# Reading a binder against a MarR family regulator, substitution by substitution

The target is a MarR family winged helix-turn-helix transcriptional regulator from Marinicella.

Target sequence: MNQPNANTQTLIQLWTQTNALVRQLDAHLGAVHGLGFAEYMALHHLNAAPQLMLRRIDLARVLCRSASGVTKMLNPMEKVGLVSKQVNPRDARVSLVKLTAAGLRSYQQANNSLNQLSAGVFQHLDTADAEQLHGLLSGLST

Starting antibody, heavy (H:) and light (L:) variable domains, each numbered sequentially: VH: QVQLLESGAVLARPGTSVKISCKASGFYISQYIMHWVKQRPGQGLEWIGGNNQVFDTTMYDPKFQGRVTITADTSTSTVFMELSSLRSEDTAVYYCARHSSGGLAYWGQGTLVTVSS VL: DIQMTQSPSSLSASVGDRVTITCKASQDIDDFVSWYQQKPEKAPKSLIYYTDFLKDGVPSRFSGSGSGTDYTLTISSLQPEDFATYYCLQSYSDPLTFGGGTKVEIK

Here is the predicted structure of the unmutated complex.
């Protein structure tokens, strides 16, 4: 009978740790900022984008979500003023999502909380271990 | 800690090429646009171009189009700028910078390129 | 290309003075203005981004304001360490363009 090999076992462990951390991040962001981790990730990618703006399809791609899943996430975010939906003035068929000034402030406040939480997550790893982990994750093919 | 560490100073002859590097730590360059900025001695700042790894695009100021090539290697977290057909007016400090939050929040220390015959 | 006209090109002020530096864009840039401080032989340091967001670690005496085509960096109470050249940048569209710079000298 075939069993997961070492690489497959490592992927299973990565999945397990990631989901446990996401649950912890969701709980903290929800309690302190009223923000889920998926919404935080949307703000993160918009913050990195030129003009603080992405096409909806590009946001879906970087979040690894369907276009409809991103739309469902964006609707309440727009209602509370974290993002705005726009059309491309040169092509009205192109849906754009822009980070608002309020969304940028919310992202920065969330980072303060997440940086403190991350210190706890990494409390048993030294700086060299954390840097090595970062580099090893960058080496995975996706 | 976000850091950008550029390669060392270069002395080059006119008509040759130079390639300089910018190694990033504390973030994934695959998530950002990385820019290069020129500053001639005693003069202001001038944008050269940028590389967007998210969507695999590169943009250049028309003044440098055809002479400059900006590339990235995500496996080493390094962005490169190659400038060819060097002229005396290319003598400058070259900075890399990360684009986020509507600006260039993080800068390298600069690389001096000196072009002399 | 969007031109950024920065003024003044230089100024002298005393410690404690309020200093104002302006940038005028040749078209509306939708608040995509950032401000940088540069000391001799050093890389630019980010002060303000997206018109009025203060970068972490920058003293609160620095502030940004403006809209449309007209943007301002203000130093509310000038300190001796604020001797530097200041630049604005528009990041609304490529090519990104800097203002010509403002050299601030302390009396």
């Amino acid at each position: 009978m075939n069993q997961p090999n070492a690489n497959t076992q490592t992927l299973i462990q990565l999945w397990t740790q990631t989901n446990a951390l996401v649950r912890q991040l969701d709980a903290h962001l929800g309690a302190v900022h009223g923000l889920g981790f998926a919404e935080y990730m949307a703000l993160h990618h918009l913050n990195a984008a030129p003009q603080l703006m992405l096409r909806r399809i590009d946001l879906a791609r970087v979040l690894c979500r369907s276009a409809s899943g991103v739309t469902k996430m964006l609707n309440p975010m727009e209602k509370v003023g974290l993002v705005s939906k726009q059309v491309n003035p040169r092509d009205a068929r192109v849906s754009l999502v822009k980070l608002t000034a309020a969304g940028l402030r919310s992202y920065q406040q969330a980072n303060n909380s997440l940086n403190q939480l991350s210190a706890g997550v990494f409390q048993h790893l030294d700086t060299a271990d954390a840097e090595q982990l970062h580099g090893l994750l960058s080496g995975l093919s996706t | 800690q976000v850091q950008l560490l550029e390669s060392g100073a270069v002395l080059a002859r006119p008509g040759t090429s130079v390639k300089i590097s910018c190694k990033a730590s504390g973030f994934y360059i695959s998530q950002y646009i990385m820019h290069w900025v020129k500053q001639r001695p005693g003069q202001g700042l001038e944008w050269i171009g940028g590389n967007n790894q998210v969507f695999d695009t590169t943009m250049y100021d028309p003044k440098f189009q055809g002479r400059v090539t900006i590339t990235a290697d995500t496996s080493t977290s390094t962005v490169f700028m190659e400038l060819s057909s060097l002229r005396s007016e290319d003598t400058a400090v070259y900075y890399c910078a990360r684009h986020s939050s509507g600006g260039l929040a993080y800068w390298g220390q600069g690389t001096l390129v000196t072009v002399s015959s | 290309d969007i031109q950024m006209t920065q003024s003044p090109s230089s100024l002298s002020a005393s410690v404690g003075d309020r200093v104002t530096i302006t940038c005028k864009a040749s078209q509306d840039i939708d608040d995509f203005v950032s401000w940088y401080q540069q000391k001799p032989e050093k890389a630019p340091k980010s002060l303000i981004y997206y018109t009025d967001f203060l970068k972490d670690g920058v003293p609160s005496r620095f502030s940004g304001s403006g809209s449309g085509t007209d943007y301002t960096l203000t130093i509310s109470s000038l300190q001796p360490e604020d001797f530097a050249t200041y630049y604005c940048l528009q990041s609304y569209s490529d090519p990104l363009t800097f203002g010509g710079g403002t050299k601030v000298e302390i009396k």

Every structure and every binding outcome described here is a computed inference, not a laboratory observation.

1. What happens when the starting design takes H:p.Ser30Asp and H:p.Ser100Glu, both in heavy-chain loops? The pair is predicted to bind more tightly, and it becomes the working design. H:Ser30 has no steady contact with the target, whereas H:Asp30 hydrogen-bonds to target His134. An acidic side chain probably suits that histidine better than a short hydroxyl. H:Glu100 only grazes target Asn47, as the serine did, and the two changes are not separated. The gain also comes despite lost packing by H:Tyr32 on target Ala48 and by H:His99 on target Pro50.

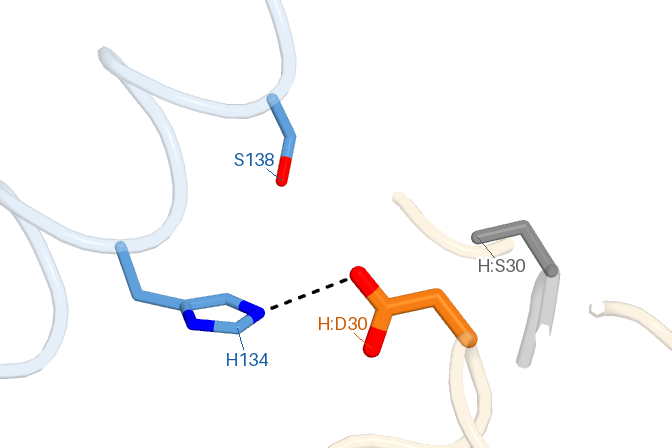
H:p.Ser30Asp with target His134 and Ser138; the old side chain is gray, the new one orange and the target's residues blue. The close-ups each come from a single predicted structure, whose polar contacts are dashed; some don't hold up in repeat predictions, and the text doesn't count them.

2. Does the working design tolerate H:p.Asp30Gln, H:p.Phe55Asp and L:p.Ser93Leu together? It is predicted to bind more weakly with them, so none is kept. H:Phe55, in the second heavy loop, packs on target Leu54, Asp58, Arg61 and Val62; H:Asp55 makes only slight contact with Arg61. A small acid likely cannot cover the surface that a large aromatic ring covers. H:Gln30 also loses the hydrogen bond to target His134, while L:Leu93 touches target Gln51 as lightly as serine did. The shares of blame remain unknown.

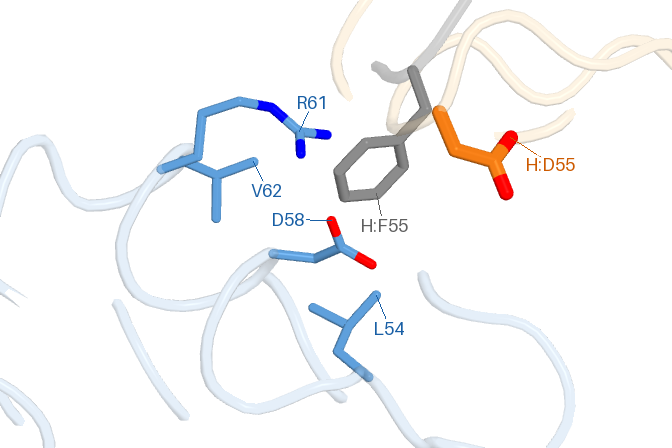
H:p.Phe55Asp with target Leu54, Asp58, Arg61 and Val62.

3. What if H:p.Ser101Asn is joined by L:p.Tyr50Arg? Predicted binding becomes far weaker, and the working design stands. H:Ser101 has several hydrogen bonds with target Asn47 and packs on target Leu104; H:Asn101 keeps just one, made by its own backbone. L:Tyr50 packs on target Leu52, Ala101 and Leu104. L:Arg50 still packs on the two leucines, and its side chain hydrogen-bonds to the backbone of target Leu99, but it lies close to target Lys98. Repulsion between these like charges may contribute.

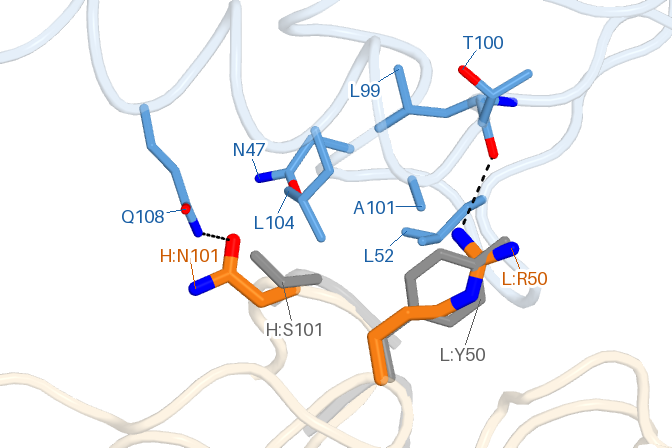
L:p.Tyr50Arg and H:p.Ser101Asn with target Asn47, Leu52, Leu99, Thr100, Ala101, Leu104 and Gln108.

4. Could H:p.Glu100Thr and L:p.Phe32Tyr, the latter adding just a hydroxyl to a ring, be an improvement? This version is predicted to bind more weakly and is set aside. Yet L:Tyr32 keeps the packing of L:Phe32 on target Gln51, Leu52 and Lys98, and its side chain gains a hydrogen bond to the backbone of Gln51. H:Thr100 grazes target Asn47 much as H:Glu100 did. The contacts do not explain this result.

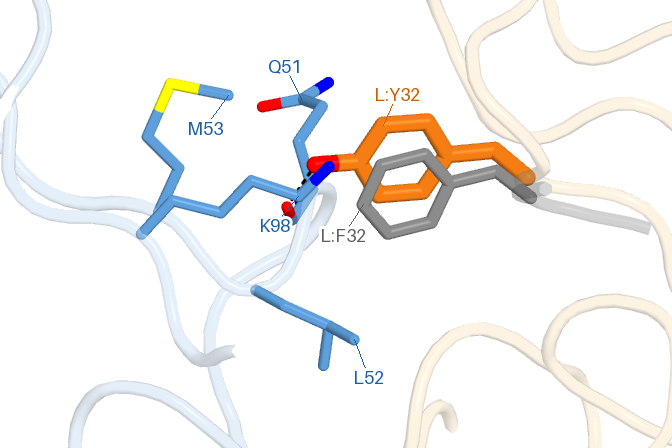
L:p.Phe32Tyr with target Gln51, Leu52, Met53 and Lys98.

5. How does the working design respond to H:p.Tyr28Asn, H:p.Glu100Ile and L:p.Ser91Leu? Badly: it is predicted to bind far more weakly, and all three are dropped. H:Tyr28 packs on target His134; H:Asn28 instead hydrogen-bonds to target Ser138. Asparagine's lack of an aromatic ring may matter here. H:Asp30 loses its hydrogen bond to His134, and packing disappears between H:Phe55 and target Arg61 and between H:Ser101 and target Leu104. H:His99 does gain packing on target Pro50. Positions H:100 and L:91 make only slight contact before and after.

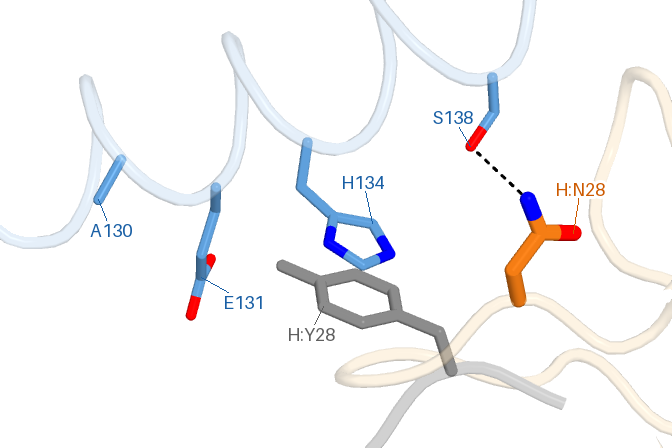
H:p.Tyr28Asn with target Ala130, Glu131, His134 and Ser138.

6. What do H:p.Glu100Leu and L:p.Tyr49Asn do, one in a heavy loop and the other in the light-chain framework? Together they are predicted to weaken binding, so the working design is unchanged. L:Tyr49 hydrogen-bonds to target Gln108, and L:Asn49 has no steady contact at all, perhaps because its side chain is shorter. H:Leu100 meets target Asn47 as lightly as glutamate did, though its share in the result cannot be excluded.

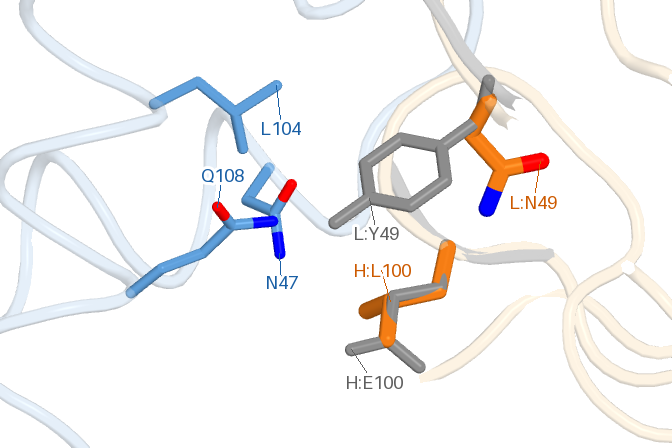
L:p.Tyr49Asn and H:p.Glu100Leu with target Asn47, Leu104 and Gln108.

7. Would H:p.Asp30Ile, L:p.Tyr49Arg and L:p.Asp94Tyr fare any differently? Predicted binding is far weaker, and the trio is rejected. Beforehand, H:Asp30 and L:Tyr49 hydrogen-bond to target His134 and Gln108, while L:Asp94 lightly touches target Gln51. Afterwards the model is too unsure of how the partners sit together for any new contact to be trusted. The reason therefore stays open.

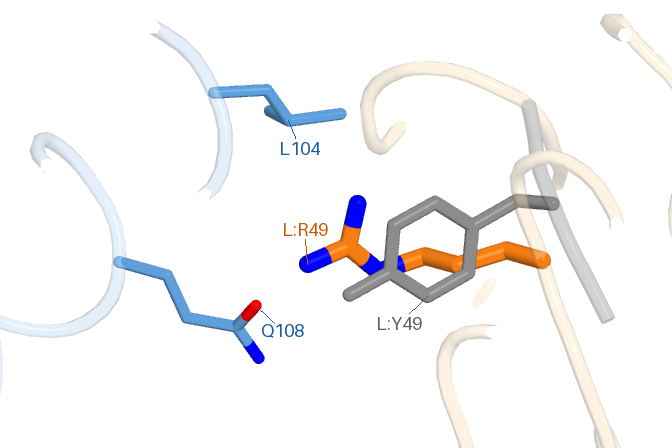
L:p.Tyr49Arg with target Leu104 and Gln108.

8. Is H:p.Phe55Leu, greasy but not aromatic, acceptable alongside H:p.Ser101Asn? The combination is predicted to bind more weakly and is not carried forward. H:Leu55 packs on target Leu54 alone, losing Asp58, Arg61 and Val62, which fits its smaller side chain. H:Asn101 keeps one hydrogen bond to target Asn47 and its packing on target Leu104, but the backbone hydrogen bonding is gone. Contacts from H:Gln31 to target His44, L:Tyr50 to target Leu52 and L:Tyr92 to target Gln51 are lost too.

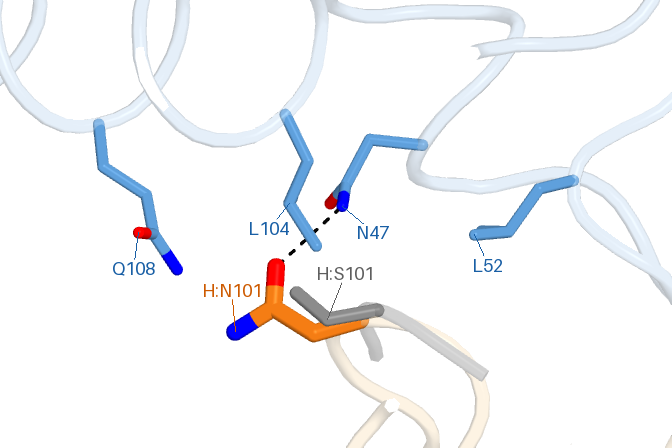
H:p.Ser101Asn with target Asn47, Leu52, Leu104 and Gln108.

9. What follows from H:p.Asn52Tyr and H:p.Val54Gln, two substitutions in the second heavy loop? Binding is predicted to be tighter, and both enter the working design. H:Asn52 merely brushes target Pro50, whereas H:Tyr52 packs on target Ala49 and Pro50. The larger aromatic side chain plausibly covers this nonpolar patch better. H:Gln54 packs on target Val62, where valine made slight contact. L:Tyr50 loses its packing on target Leu104, and the pair is never split to show which change helps.

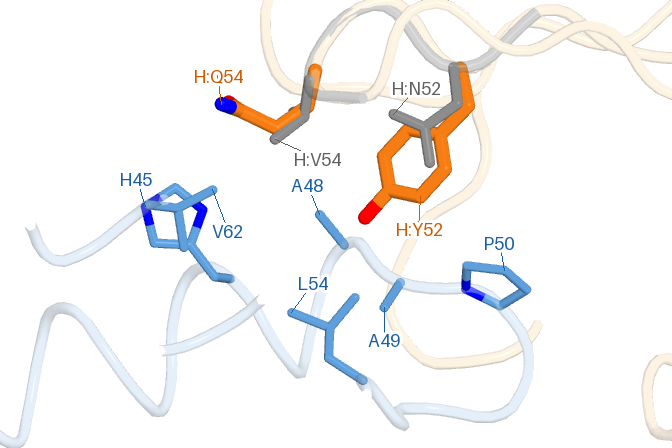
H:p.Asn52Tyr and H:p.Val54Gln with target His45, Ala48, Ala49, Pro50, Leu54 and Val62.

10. Can a branched residue serve at position 55, with H:p.Phe55Ile tried beside L:p.Ser91Asp? The new version is predicted to bind far more weakly, and the working design keeps its phenylalanine and serine. H:Phe55's packing on target Leu54, Asp58, Arg61 and Val62 vanishes, leaving H:Ile55 a backbone hydrogen bond to Arg61. Isoleucine is probably too small to replace the ring. L:Asp91 gains a backbone hydrogen bond to target Gln51, and H:Ile33 newly packs on target Ala49, but neither goes with a better outcome.

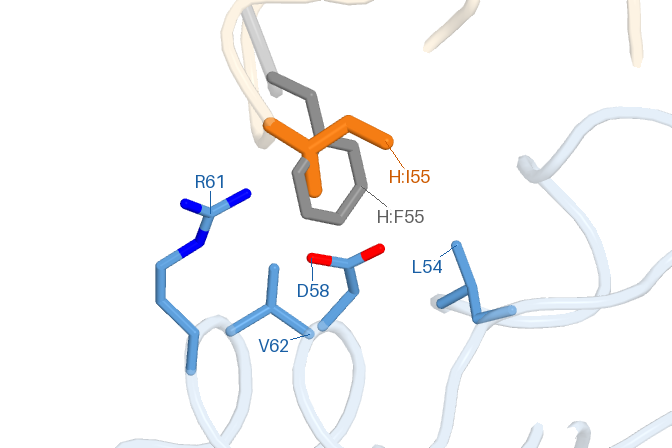
H:p.Phe55Ile with target Leu54, Asp58, Arg61 and Val62.

11. Next come H:p.Gln54Val, H:p.His99Phe and L:p.Ser93Gly: what is their joint effect? They are predicted to make binding tighter, and all three are adopted. H:His99 lightly touches target Ala48, Ala49 and Pro50, while H:Phe99 packs on Pro50, a likely benefit of a more nonpolar ring. H:Val54 restores the starting residue and gives up glutamine's packing on target Val62 for slight contact. L:93 has no steady contact either way. The contacts point to H:Phe99, but no round isolates it.

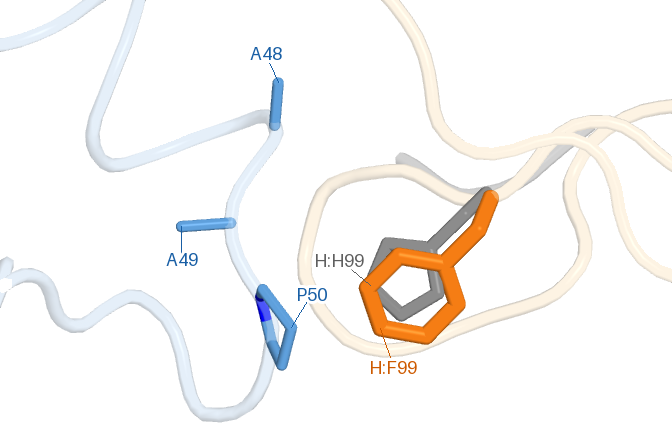
H:p.His99Phe with target Ala48, Ala49 and Pro50.

12. What does positive charge do in the first heavy loop, through H:p.Tyr28Arg and H:p.Ile33Lys? The working design is predicted to bind far more weakly with both, and they are discarded. H:Arg28 still packs on target His134 and even hydrogen-bonds to it, but H:Asp30 loses its own hydrogen bond there. H:Ile33 packs on target Pro50; H:Lys33 only skims it. A charged lysine is likely a poor match for a nonpolar proline, though the two substitutions are not tested apart.

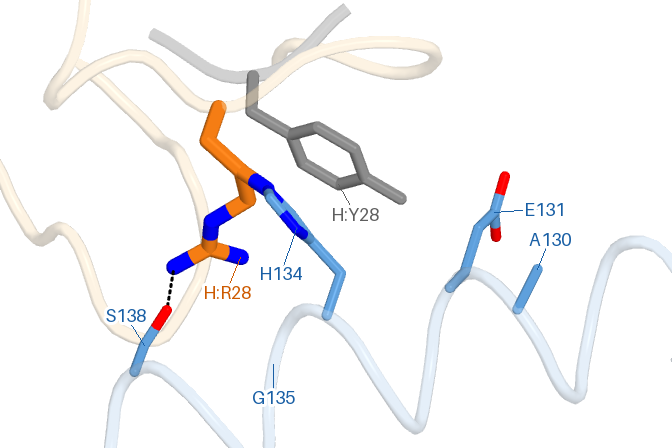
H:p.Tyr28Arg with target Ala130, Glu131, His134, Gly135 and Ser138.

13. Do H:p.Glu100Asn, H:p.Ser101Ile and L:p.Phe32Ile work as a set? Predicted binding falls far below that of the working design, which is retained. L:Ile32 packs only on target Lys98, losing target Gln51 and Leu52, as might be expected of a smaller side chain without a ring. H:Ile101 keeps its packing on target Leu104 but has fewer hydrogen bonds with target Asn47. H:Asn100 still just grazes Asn47. Elsewhere, H:Phe99 loses its packing on target Pro50, and hydrogen bonds from H:Gln31 to target His44 and L:Tyr92 to Gln51 disappear. New contacts at H:Ile33, H:Met59 and L:Asp30 do not offset this.

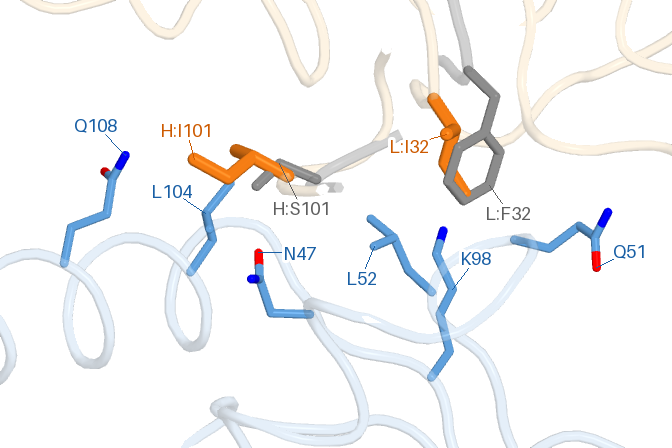
H:p.Ser101Ile and L:p.Phe32Ile with target Asn47, Gln51, Leu52, Lys98, Leu104 and Gln108.

14. And if H:p.Ser101Arg, L:p.Tyr50Arg and L:p.Tyr92Asn arrive at once? The result is predicted to bind far more weakly, and the working design stays as it was. L:Tyr50 packs on target Leu52 and Ala101; L:Arg50 makes only slight contacts around them, perhaps because a charged chain suits them less than a ring. H:Arg101 retains a backbone-to-backbone hydrogen bond with target Asn47 and packing on target Leu104, but loses another hydrogen bond to Asn47. L:Asn92 keeps the backbone hydrogen bond to target Gln51.

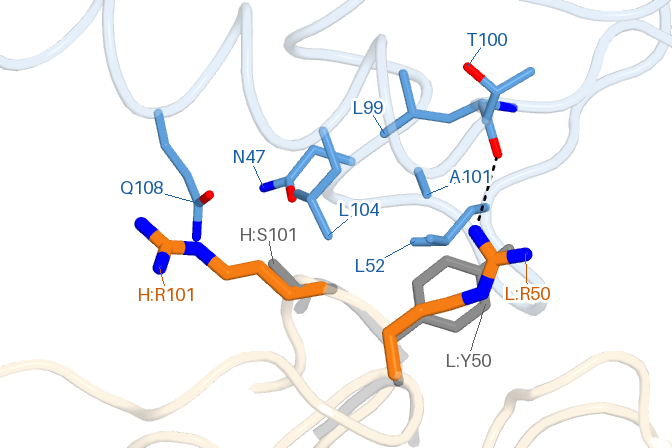
H:p.Ser101Arg and L:p.Tyr50Arg with target Asn47, Leu52, Leu99, Thr100, Ala101, Leu104 and Gln108.

The overall best is the working design from round 11, predicted to bind far more tightly than the start. It differs by H:p.Ser30Asp, H:p.Asn52Tyr, H:p.His99Phe, H:p.Ser100Glu and L:p.Ser93Gly.

Final design, heavy and light variable domains: VH: QVQLLESGAVLARPGTSVKISCKASGFYIDQYIMHWVKQRPGQGLEWIGGNYQVFDTTMYDPKFQGRVTITADTSTSTVFMELSSLRSEDTAVYYCARFESGGLAYWGQGTLVTVSS VL: DIQMTQSPSSLSASVGDRVTITCKASQDIDDFVSWYQQKPEKAPKSLIYYTDFLKDGVPSRFSGSGSGTDYTLTISSLQPEDFATYYCLQSYGDPLTFGGGTKVEIK

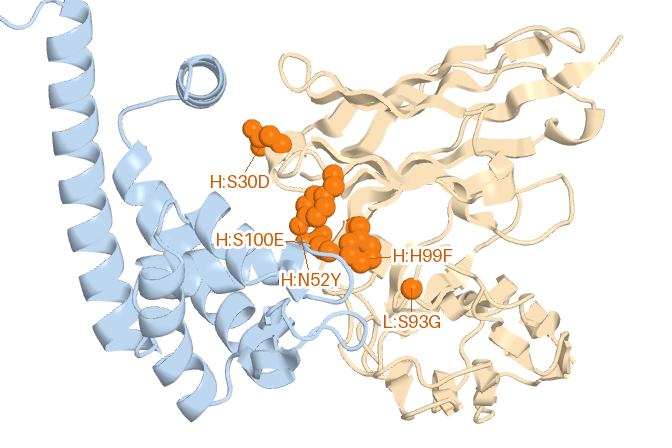
The whole final complex, with the target pale blue, the binder pale orange and the side chains that differ from the start as orange spheres.

What does this target want from a binder? On the heavy chain, the predictions favor a large aromatic at H:55 over target Leu54, Asp58, Arg61 and Val62: aspartate, leucine and isoleucine all do worse there, though always with companions. Around target Pro50 they favor aromatics at H:52 and H:99 and a nonpolar residue at H:33, and lysine at H:33 is best avoided. Near target His134, tyrosine at H:28 and aspartate at H:30 look best of those tried. Serine at H:101 is favored beside target Asn47 and Leu104, since asparagine, isoleucine and arginine all appear in weaker designs.

On the light chain, the predictions favor tyrosine at L:50 over target Leu52 and Ala101, and advise against arginine there, with target Lys98 nearby. They also favor phenylalanine at L:32 and tyrosine at L:49, which reaches target Gln108. L:Asp30, in a salt bridge with Lys98, and L:Phe53, packed on target Ala101, Leu104 and Arg105, are never varied, so keeping them is a cautious choice. Glutamate at H:100 outlasts every replacement, but its slight contact does not say why. Because every round combines substitutions, each of these preferences is a lead to test singly.